Mutating a minibinder against PqqD

The target is pyrroloquinoline quinone biosynthesis protein PqqD: MEELNTRLAQCYKKDDQLVSREIAGELILVPIRAHANELDSIFTLNETGAWIWEQLDGEKSLAEICSGLVSEFEVNTETAEQDLLEIIQNLEAIQAVVKV

The starting minibinder: SDFRVPLGVNPEDLVNLLLSDLSDEEVERRLYRMLRNFSLEEARRIIEEARRNGYRVEIEPVRDGDDELLRVRIYPPNGSFGLYQYFFYVRIQ

The two are predicted to dock like this:
């Protein structure tokens, strides 16, 4: 299992096989998979999640994003780290992001 | 996860809608109509199955003109706040 510091040093970028659109303050994410006959999932991100999503440029580390999250939303560091890692894990599981 | 919801949505139609030049309000209205393919009985069964599989379910009443609807949001078992896996609507009147 990776250490926390090693995980936070990682950089992620958005996958290009997704369509996204912000509607009423929520970001809607839809996978574009060639072999899907019908969608089995439509994902959305709230304001905080959408902010994180916009930071995933392949250049910023998760540590840098976490620092921004703490300052932007006035949450404590431990909560920010836990939430960020959880969101990244979930986005990775649906192939919305790719580790760089 | 083993839990799935067959939304009954044509992926090409949904992608085209999200990429469209329509206003956000119009896109939301069309999403709403696209995502109400379940009867109340079917929605109840889907919600029960989601909860059995550890998913969190939020249900919100909404209105579209004269239609009264429930918006169902289903979050993954280890989901972070801000990410959910399914949403759909079910007409109650």
């Amino acid at each position: 299992m990776e250490e926390l510091n090693t995980r936070l040093a990682q950089c992620y970028k958005k996958d290009d096989q997704l369509v996204s659109r912000e509607i009423a303050g929520e970001l809607i994410l839809v996978p574009i998979r060639a072999h899907a006959n019908e969608l089995d999932s439509i994902f959305t991100l709230n304001e905080t999640g959408a902010w994180i999503w916009e930071q995933l440029d392949g250049e910023k580390s998760l540590a840098e994003i976490c620092s921004g999250l703490v300052s932007e939303f006035e949450v404590n560091t431990e909560t920010a780290e836990q939430d960020l890692l959880e969101i990244i894990q979930n986005l990775e599981a649906i192939q919305a992001v790719v580790k760089v | 996860s083993d839990f799935r919801v067959p939304l009954g949505v044509n992926p090409e139609d949904l992608v085209n809608l999200l990429l469209s030049d329509l206003s956000d309000e119009e896109v939301e209205r069309r999403l709403y109509r696209m995502l109400r393919n379940f009867s109340l009985e079917e929605a109840r069964r889907i919600i029960e199955e989601a909860r059995r599989n550890g998913y969190r379910v939020e249900i919100e009443p909404v209105r579209d003109g004269d239609d009264e609807l429930l918006r169902v949001r289903i979050y993954p078992p280890n989901g972070s706040f801000g990410l959910y896996q399914y949403f759909f609507y079910v007409r109650i009147q």

All structures and effects described here are predictions from a model, and none has been checked in an experiment.

With the starting binder as the template, the design to beat, what does L14Y in its first helix do?

Result: Predicted binding is reduced. Tyrosine lies against target V30 and I42 just as leucine does, so its contacts do not explain the drop. A larger, more polar ring may suit this aliphatic patch less well. L14 stays.

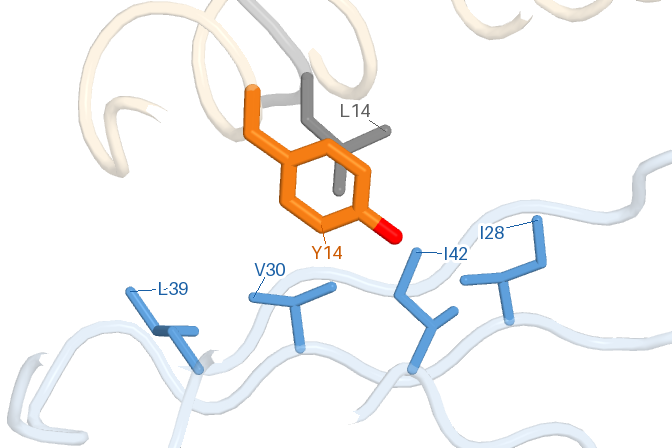
L14Y near target I28, V30, L39 and I42, with the old side chain in gray, the new one in orange and target residues in blue. Here and below, any dashes link polar atoms that lie close in one sampled model; the text counts only contacts that most of the models share.

What happens with S80K and G82Q, in the loop before the binder's third strand?

Result: Predicted binding is about the same, and the template stays. Binder S80 rests on target E86 and I87, whereas K80 only grazes target D83. Q82 lacks the backbone hydrogen bond that glycine makes with target N46. New contacts elsewhere, such as binder Y84 against target F43, may offset these losses.

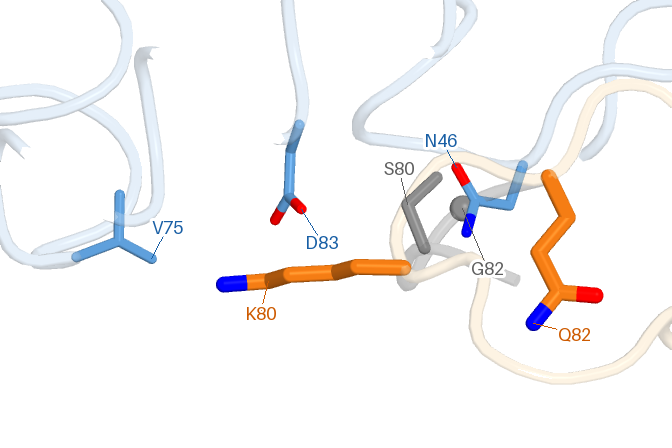
S80K and G82Q with target N46, V75 and D83, the old binder superimposed on the new pose.

How does the design fare with G8R in an early loop and Q85L in the third strand?

Result: By the model, it is about as likely to bind, and neither mutation is kept. Binder position 8 has no lasting target contact in either form. L85 still meets target F43 but gives up the hydrogen bonds to target S41 and I42, which seem dispensable in this pairing.

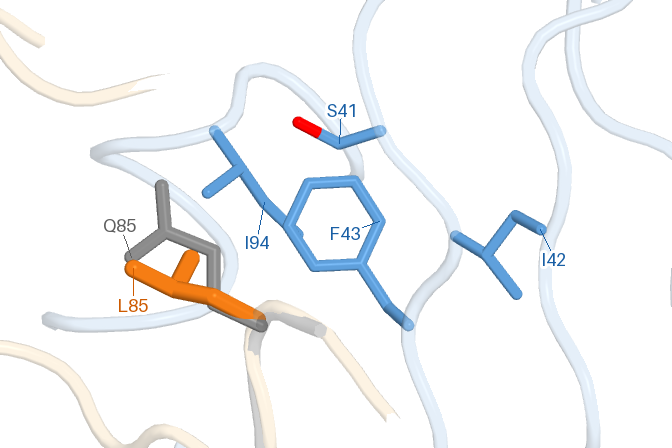
Q85L beside target S41, I42, F43 and I94.

What comes of pairing the loop mutations L7Y and S80K?

Result: The pair is predicted to stabilize the complex, and both enter the template. Binder L7 touches target I42, and the larger tyrosine reaches target L39 too. K80 keeps a backbone hydrogen bond to target E86, while binder F81 gains contact with target E86 and I87. Covering more hydrophobic surface is a plausible reason, though neither mutation is tested alone.

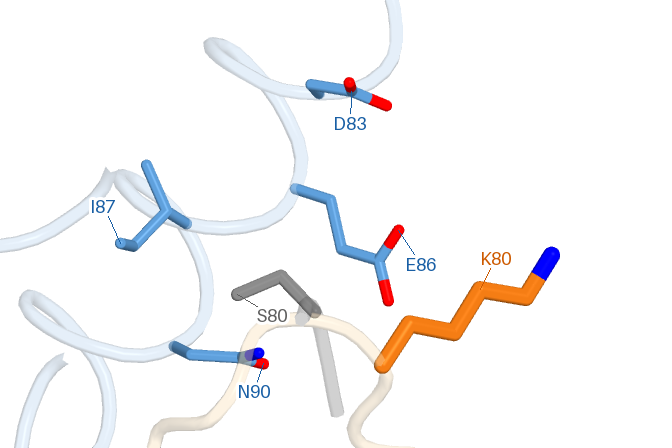
S80K with target D83, E86, I87 and N90.

What if L14N and V27T in the helices, N78W in a loop and Y84F in the third strand come together?

Result: The model finds this design less likely to bind, so it is dropped. N14 loses leucine's hold on target V30, L39 and I42, and T27 leaves target R21 and I23. W78 reaches target N90, A93 and I94, F84 keeps its backbone bond with target T44, and the binder shifts. Making two hydrophobic helix positions polar may cost more than the tryptophan adds.

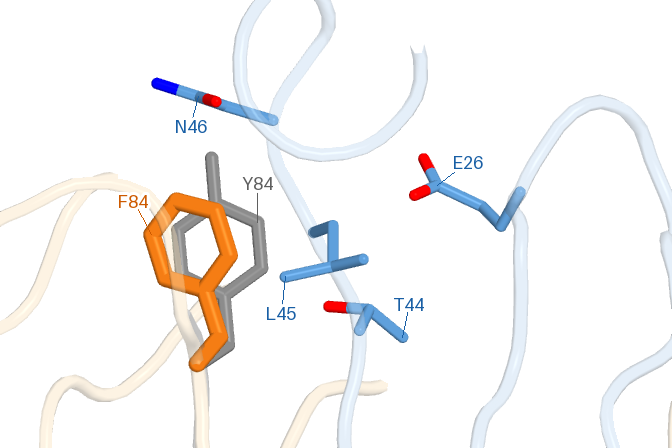
Y84F near target E26, T44, L45 and N46.

What is the effect of Y7E in the early loop with D24E in the second helix?

Result: Predicted binding is sharply reduced, and the template stands. E7 abandons target L39 and I42, whose nonpolar side chains offer little to a charged group. Binder D24 forms a salt bridge with target R21, while the longer E24 loses it and sits near the like charge of target E22. Either mutation could be responsible, or both.

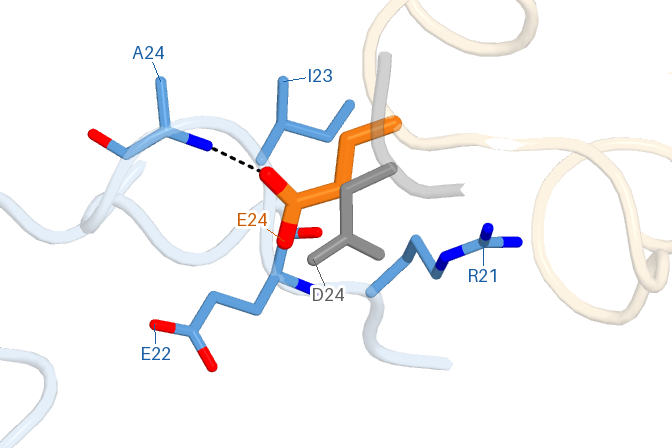
D24E alongside target R21, E22, I23 and A24.

How do two conservative mutations in the second helix, E28D and L35I, turn out?

Result: They are predicted to destabilize the complex and are not kept. D28 still touches target I23, and I35 still touches target I42, so the local contacts give no clear reason. Farther away, binder Y7 and V9 both let go of target L39, which may reflect a subtle change in fit.

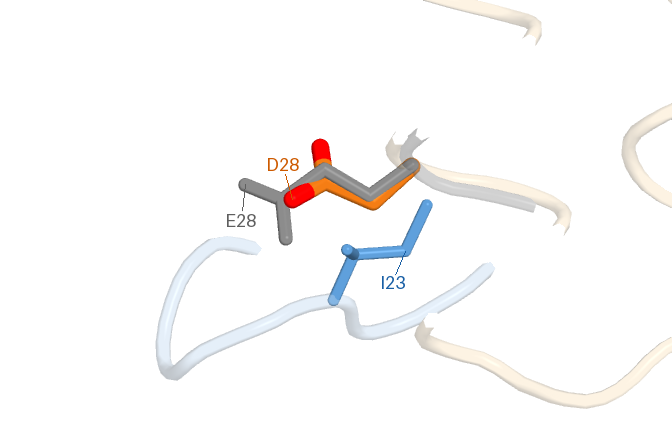
E28D next to target I23.

What follows from P11Y in the first helix and V27D in the second?

Result: This design is far less likely to bind, by the model, and is set aside. Binder P11 nestles against target N37, E38 and L39, but tyrosine lies on target A34 and H35 instead. D27 loses valine's contacts with target R21 and I23 and forms no salt bridge with that arginine. Like T27 earlier, it suggests that the position needs a nonpolar side chain, although neither mutation is isolated.

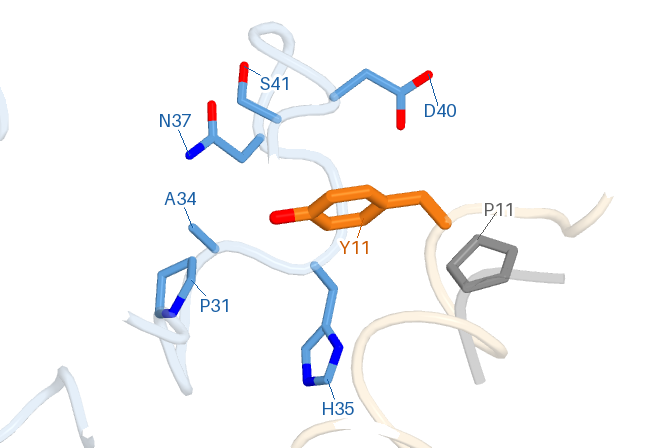
P11Y with target P31, A34, H35, N37, D40 and S41, the old binder superimposed on the new pose.

What about L18S and L35F in the helices, G79K in a loop and F87Y in the third strand?

Result: Predicted binding falls steeply, and all four are discarded. The model cannot place this binder reliably, so its contacts cannot be read. In the template, L18 lies on target R21, I28 and V30, L35 on target I42, and F87 on target I28 and I42, while G79 hardly meets the target. Serine may leave that patch uncovered, or the bulkier residues may crowd it.

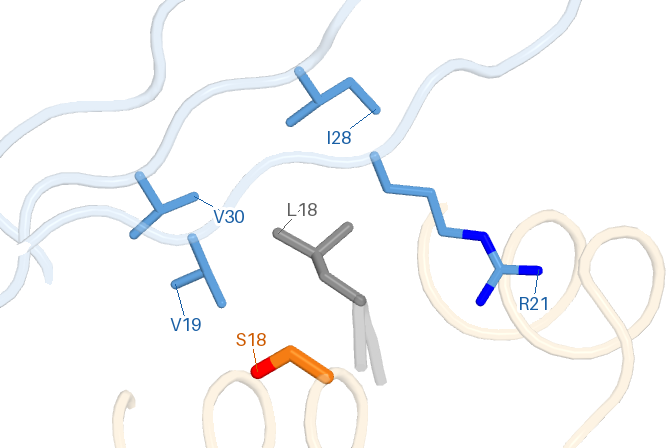
L18S with target V19, R21, I28 and V30, the variant superimposed on the template's pose.

What do R71K in the second strand and F87H in the third do together?

Result: Predicted binding is improved, and both join the template. Binder R71 has no stable partner on the target, whereas K71 forms a salt bridge with target E26. H87 stays on target I42 but no longer reaches target I28, and binder Y84 now leans on target E26. The added charge pair may explain the gain, but the two mutations cannot be separated.

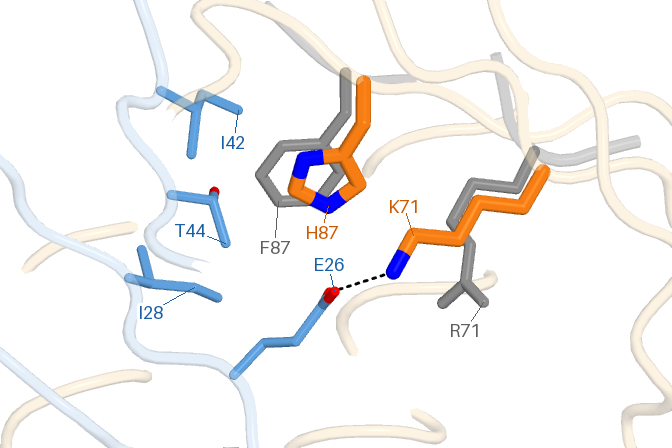
F87H and R71K with target E26, I28, I42 and T44.

How does the complex respond to S20Y, between the binder's helices, and V27L in the second helix?

Result: The mutations are predicted to destabilize it, so the template is retained. Y20 keeps the backbone hydrogen bond to target R21, and L27 meets target R21 and I23 as valine does. The contacts leave the drop unexplained, though extra bulk near this arginine may fit poorly.

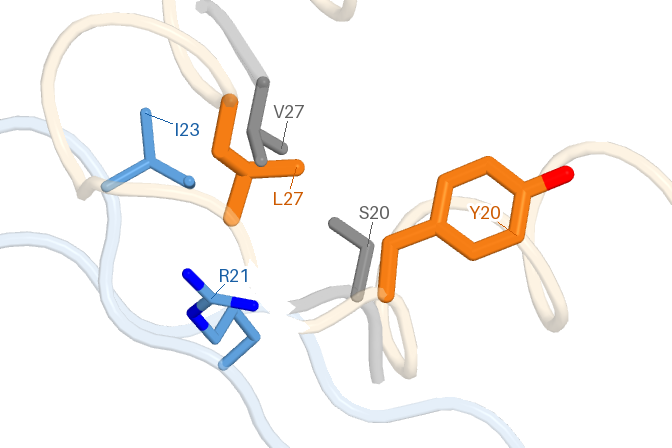
V27L and S20Y beside target R21 and I23.

What happens when P11R in the first helix joins K80S and G82A in a loop and R91K in the third strand?

Result: By the model, the design is more likely to bind, and all four are carried forward. R11 hydrogen bonds to the backbone of target P31 and pairs backbone to backbone with target N37, plausibly using the amide hydrogen that proline lacks. A82 keeps its bond with target N46 and adds contact with target I87. The restored S80 makes a backbone bond to target N90, while K91 has no steady partner. Credit belongs to the set.

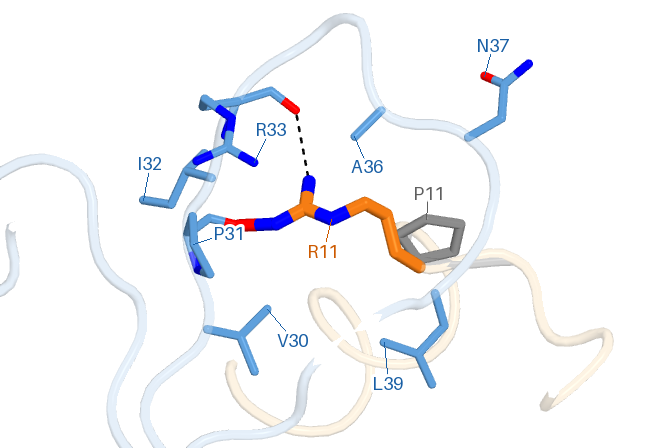
P11R among target V30, P31, I32, R33, A36, N37 and L39.

What does reversing a charge in the first helix, with R11E alone, do?

Result: Predicted binding is essentially unchanged, and R11 remains. Glutamate loses the bond to target P31 but forms a salt bridge with target R33. Both residues touch target L39 and make the backbone bond with target N37, so these shared features may matter more than the sign of the charge.

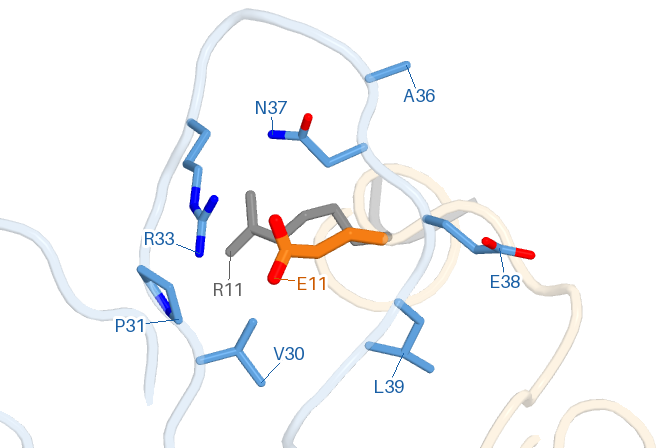
R11E among target V30, P31, R33, A36, N37, E38 and L39.

And N10A, in the loop just before that helix?

Result: The complex is predicted to be about as stable as before, and the template keeps N10. Asparagine only brushes target N37, and alanine only brushes target N37 and L39. This fits a peripheral position that contributes little.

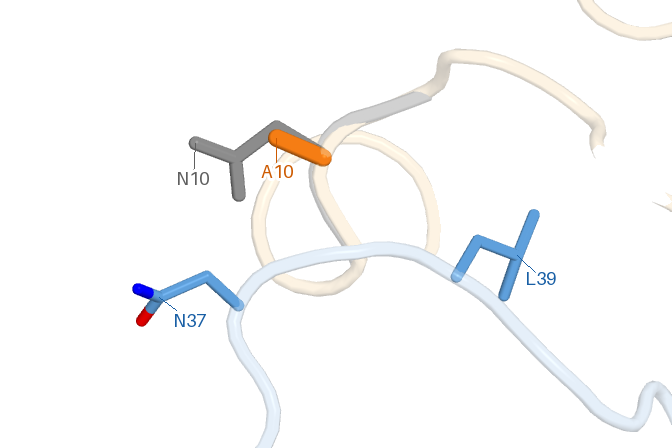
N10A near target N37 and L39.

What does G79F do in the loop leading to the third strand?

Result: It is predicted to stabilize the complex and becomes part of the template. Glycine scarcely reaches target E86 and N90, whereas phenylalanine lies against N90 and I94 on a target helix. Binder S80 also gains a backbone bond to target E86. As the only mutation, G79F earns the credit, probably because its ring covers helix surface that glycine leaves open.

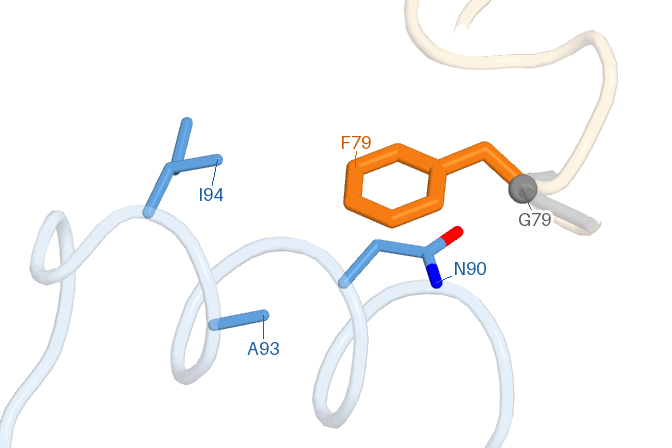
G79F with target N90, A93 and I94.

What if Y7L, R11P, F79G and A82G return four binder positions to their starting residues?

Result: Predicted binding is greatly reduced, and the template holds. L7 keeps target I42 but loses target L39 and D40. P11 retains only target L39, without the hydrogen bonds to target P31, I32 and N37. G79 gives up target I94, and G82 gives up target I87. The previous design suggests that losing F79 accounts for some of the drop, but the other shares are unknown.

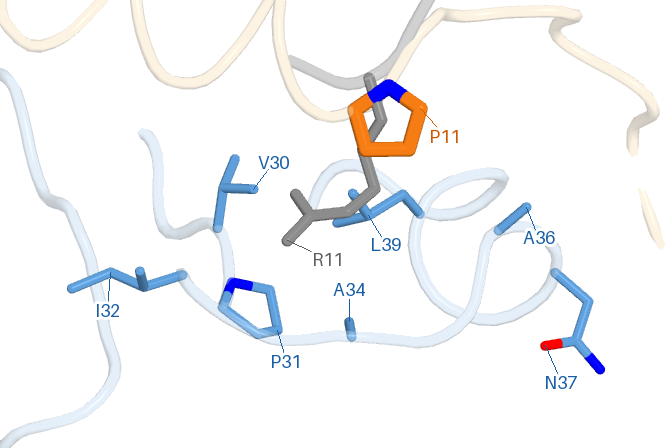
R11P among target V30, P31, I32, A34, A36, N37 and L39.

How do L83E and Q85H in the third strand play out?

Result: They are predicted to destabilize the complex severely and are not adopted. Binder L83 sits among target F43, T44, L45 and N90, while E83 moves to target N46. Binder position 85 switches its backbone partner from target I42 to T44, so the strand appears to slip by two residues. Since Q85L is tolerated in an earlier design, a charge in leucine's largely nonpolar site is the likelier cause, though histidine may contribute.

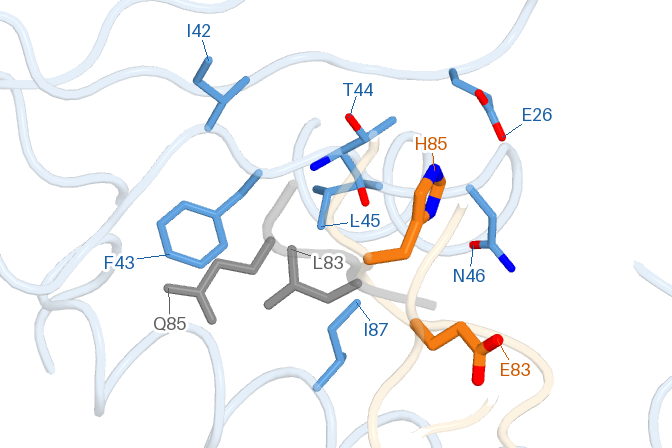
L83E and Q85H with target E26, I42, F43, T44, L45, N46 and I87.

The best design overall is the template that G79F produces. It differs from the start by L7Y, P11R, R71K, G79F, G82A, F87H and R91K, has a confidently modelled interface, and shows much improved predicted binding.

Its sequence: SDFRVPYGVNREDLVNLLLSDLSDEEVERRLYRMLRNFSLEEARRIIEEARRNGYRVEIEPVRDGDDELLKVRIYPPNFSFALYQYHFYVKIQ

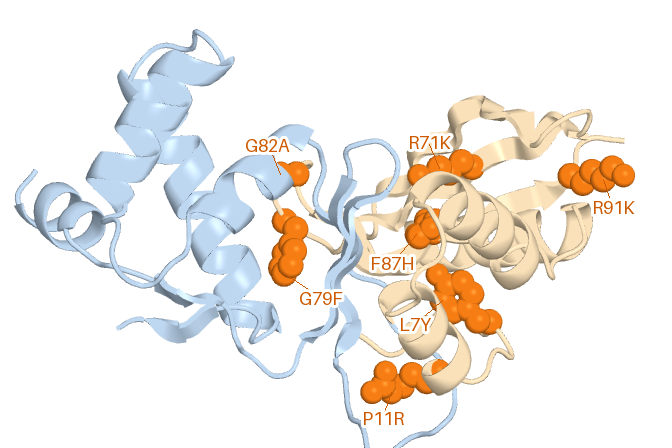
The final complex, with the target in pale blue, the binder in pale orange and side chains that differ from the start as orange spheres.

Against this target, the predictions favor a binder strand that pairs with the backbone of target I42, T44 and N46, here through binder Q85, Y84 and A82, with nonpolar L83 against target F43 and L45. Nearby, an aromatic ring at binder position 79, covering target N90 and I94, is the one gain traced to a single mutation.

They also favor close-fitting aliphatic side chains at binder positions 14, 18, 27 and 35, over target V19, I23, I28, V30 and I42, and a large residue such as tyrosine at binder position 7 against target L39. Binder position 11 accepts arginine or glutamate, both of which bond to the backbone of target N37. Complementary charges complete the interface, with binder D24 facing target R21 and binder K71 and R73 facing target E26.

The predictions argue against polar or charged replacements at binder positions 14, 18, 27 and 83, an acidic residue at 7, extra bulk at 14 or 27, and a longer acidic side chain at 24 that approaches target E22. Apart from L14Y, these warnings rest on mutations made in combination, so they are less certain for any one position.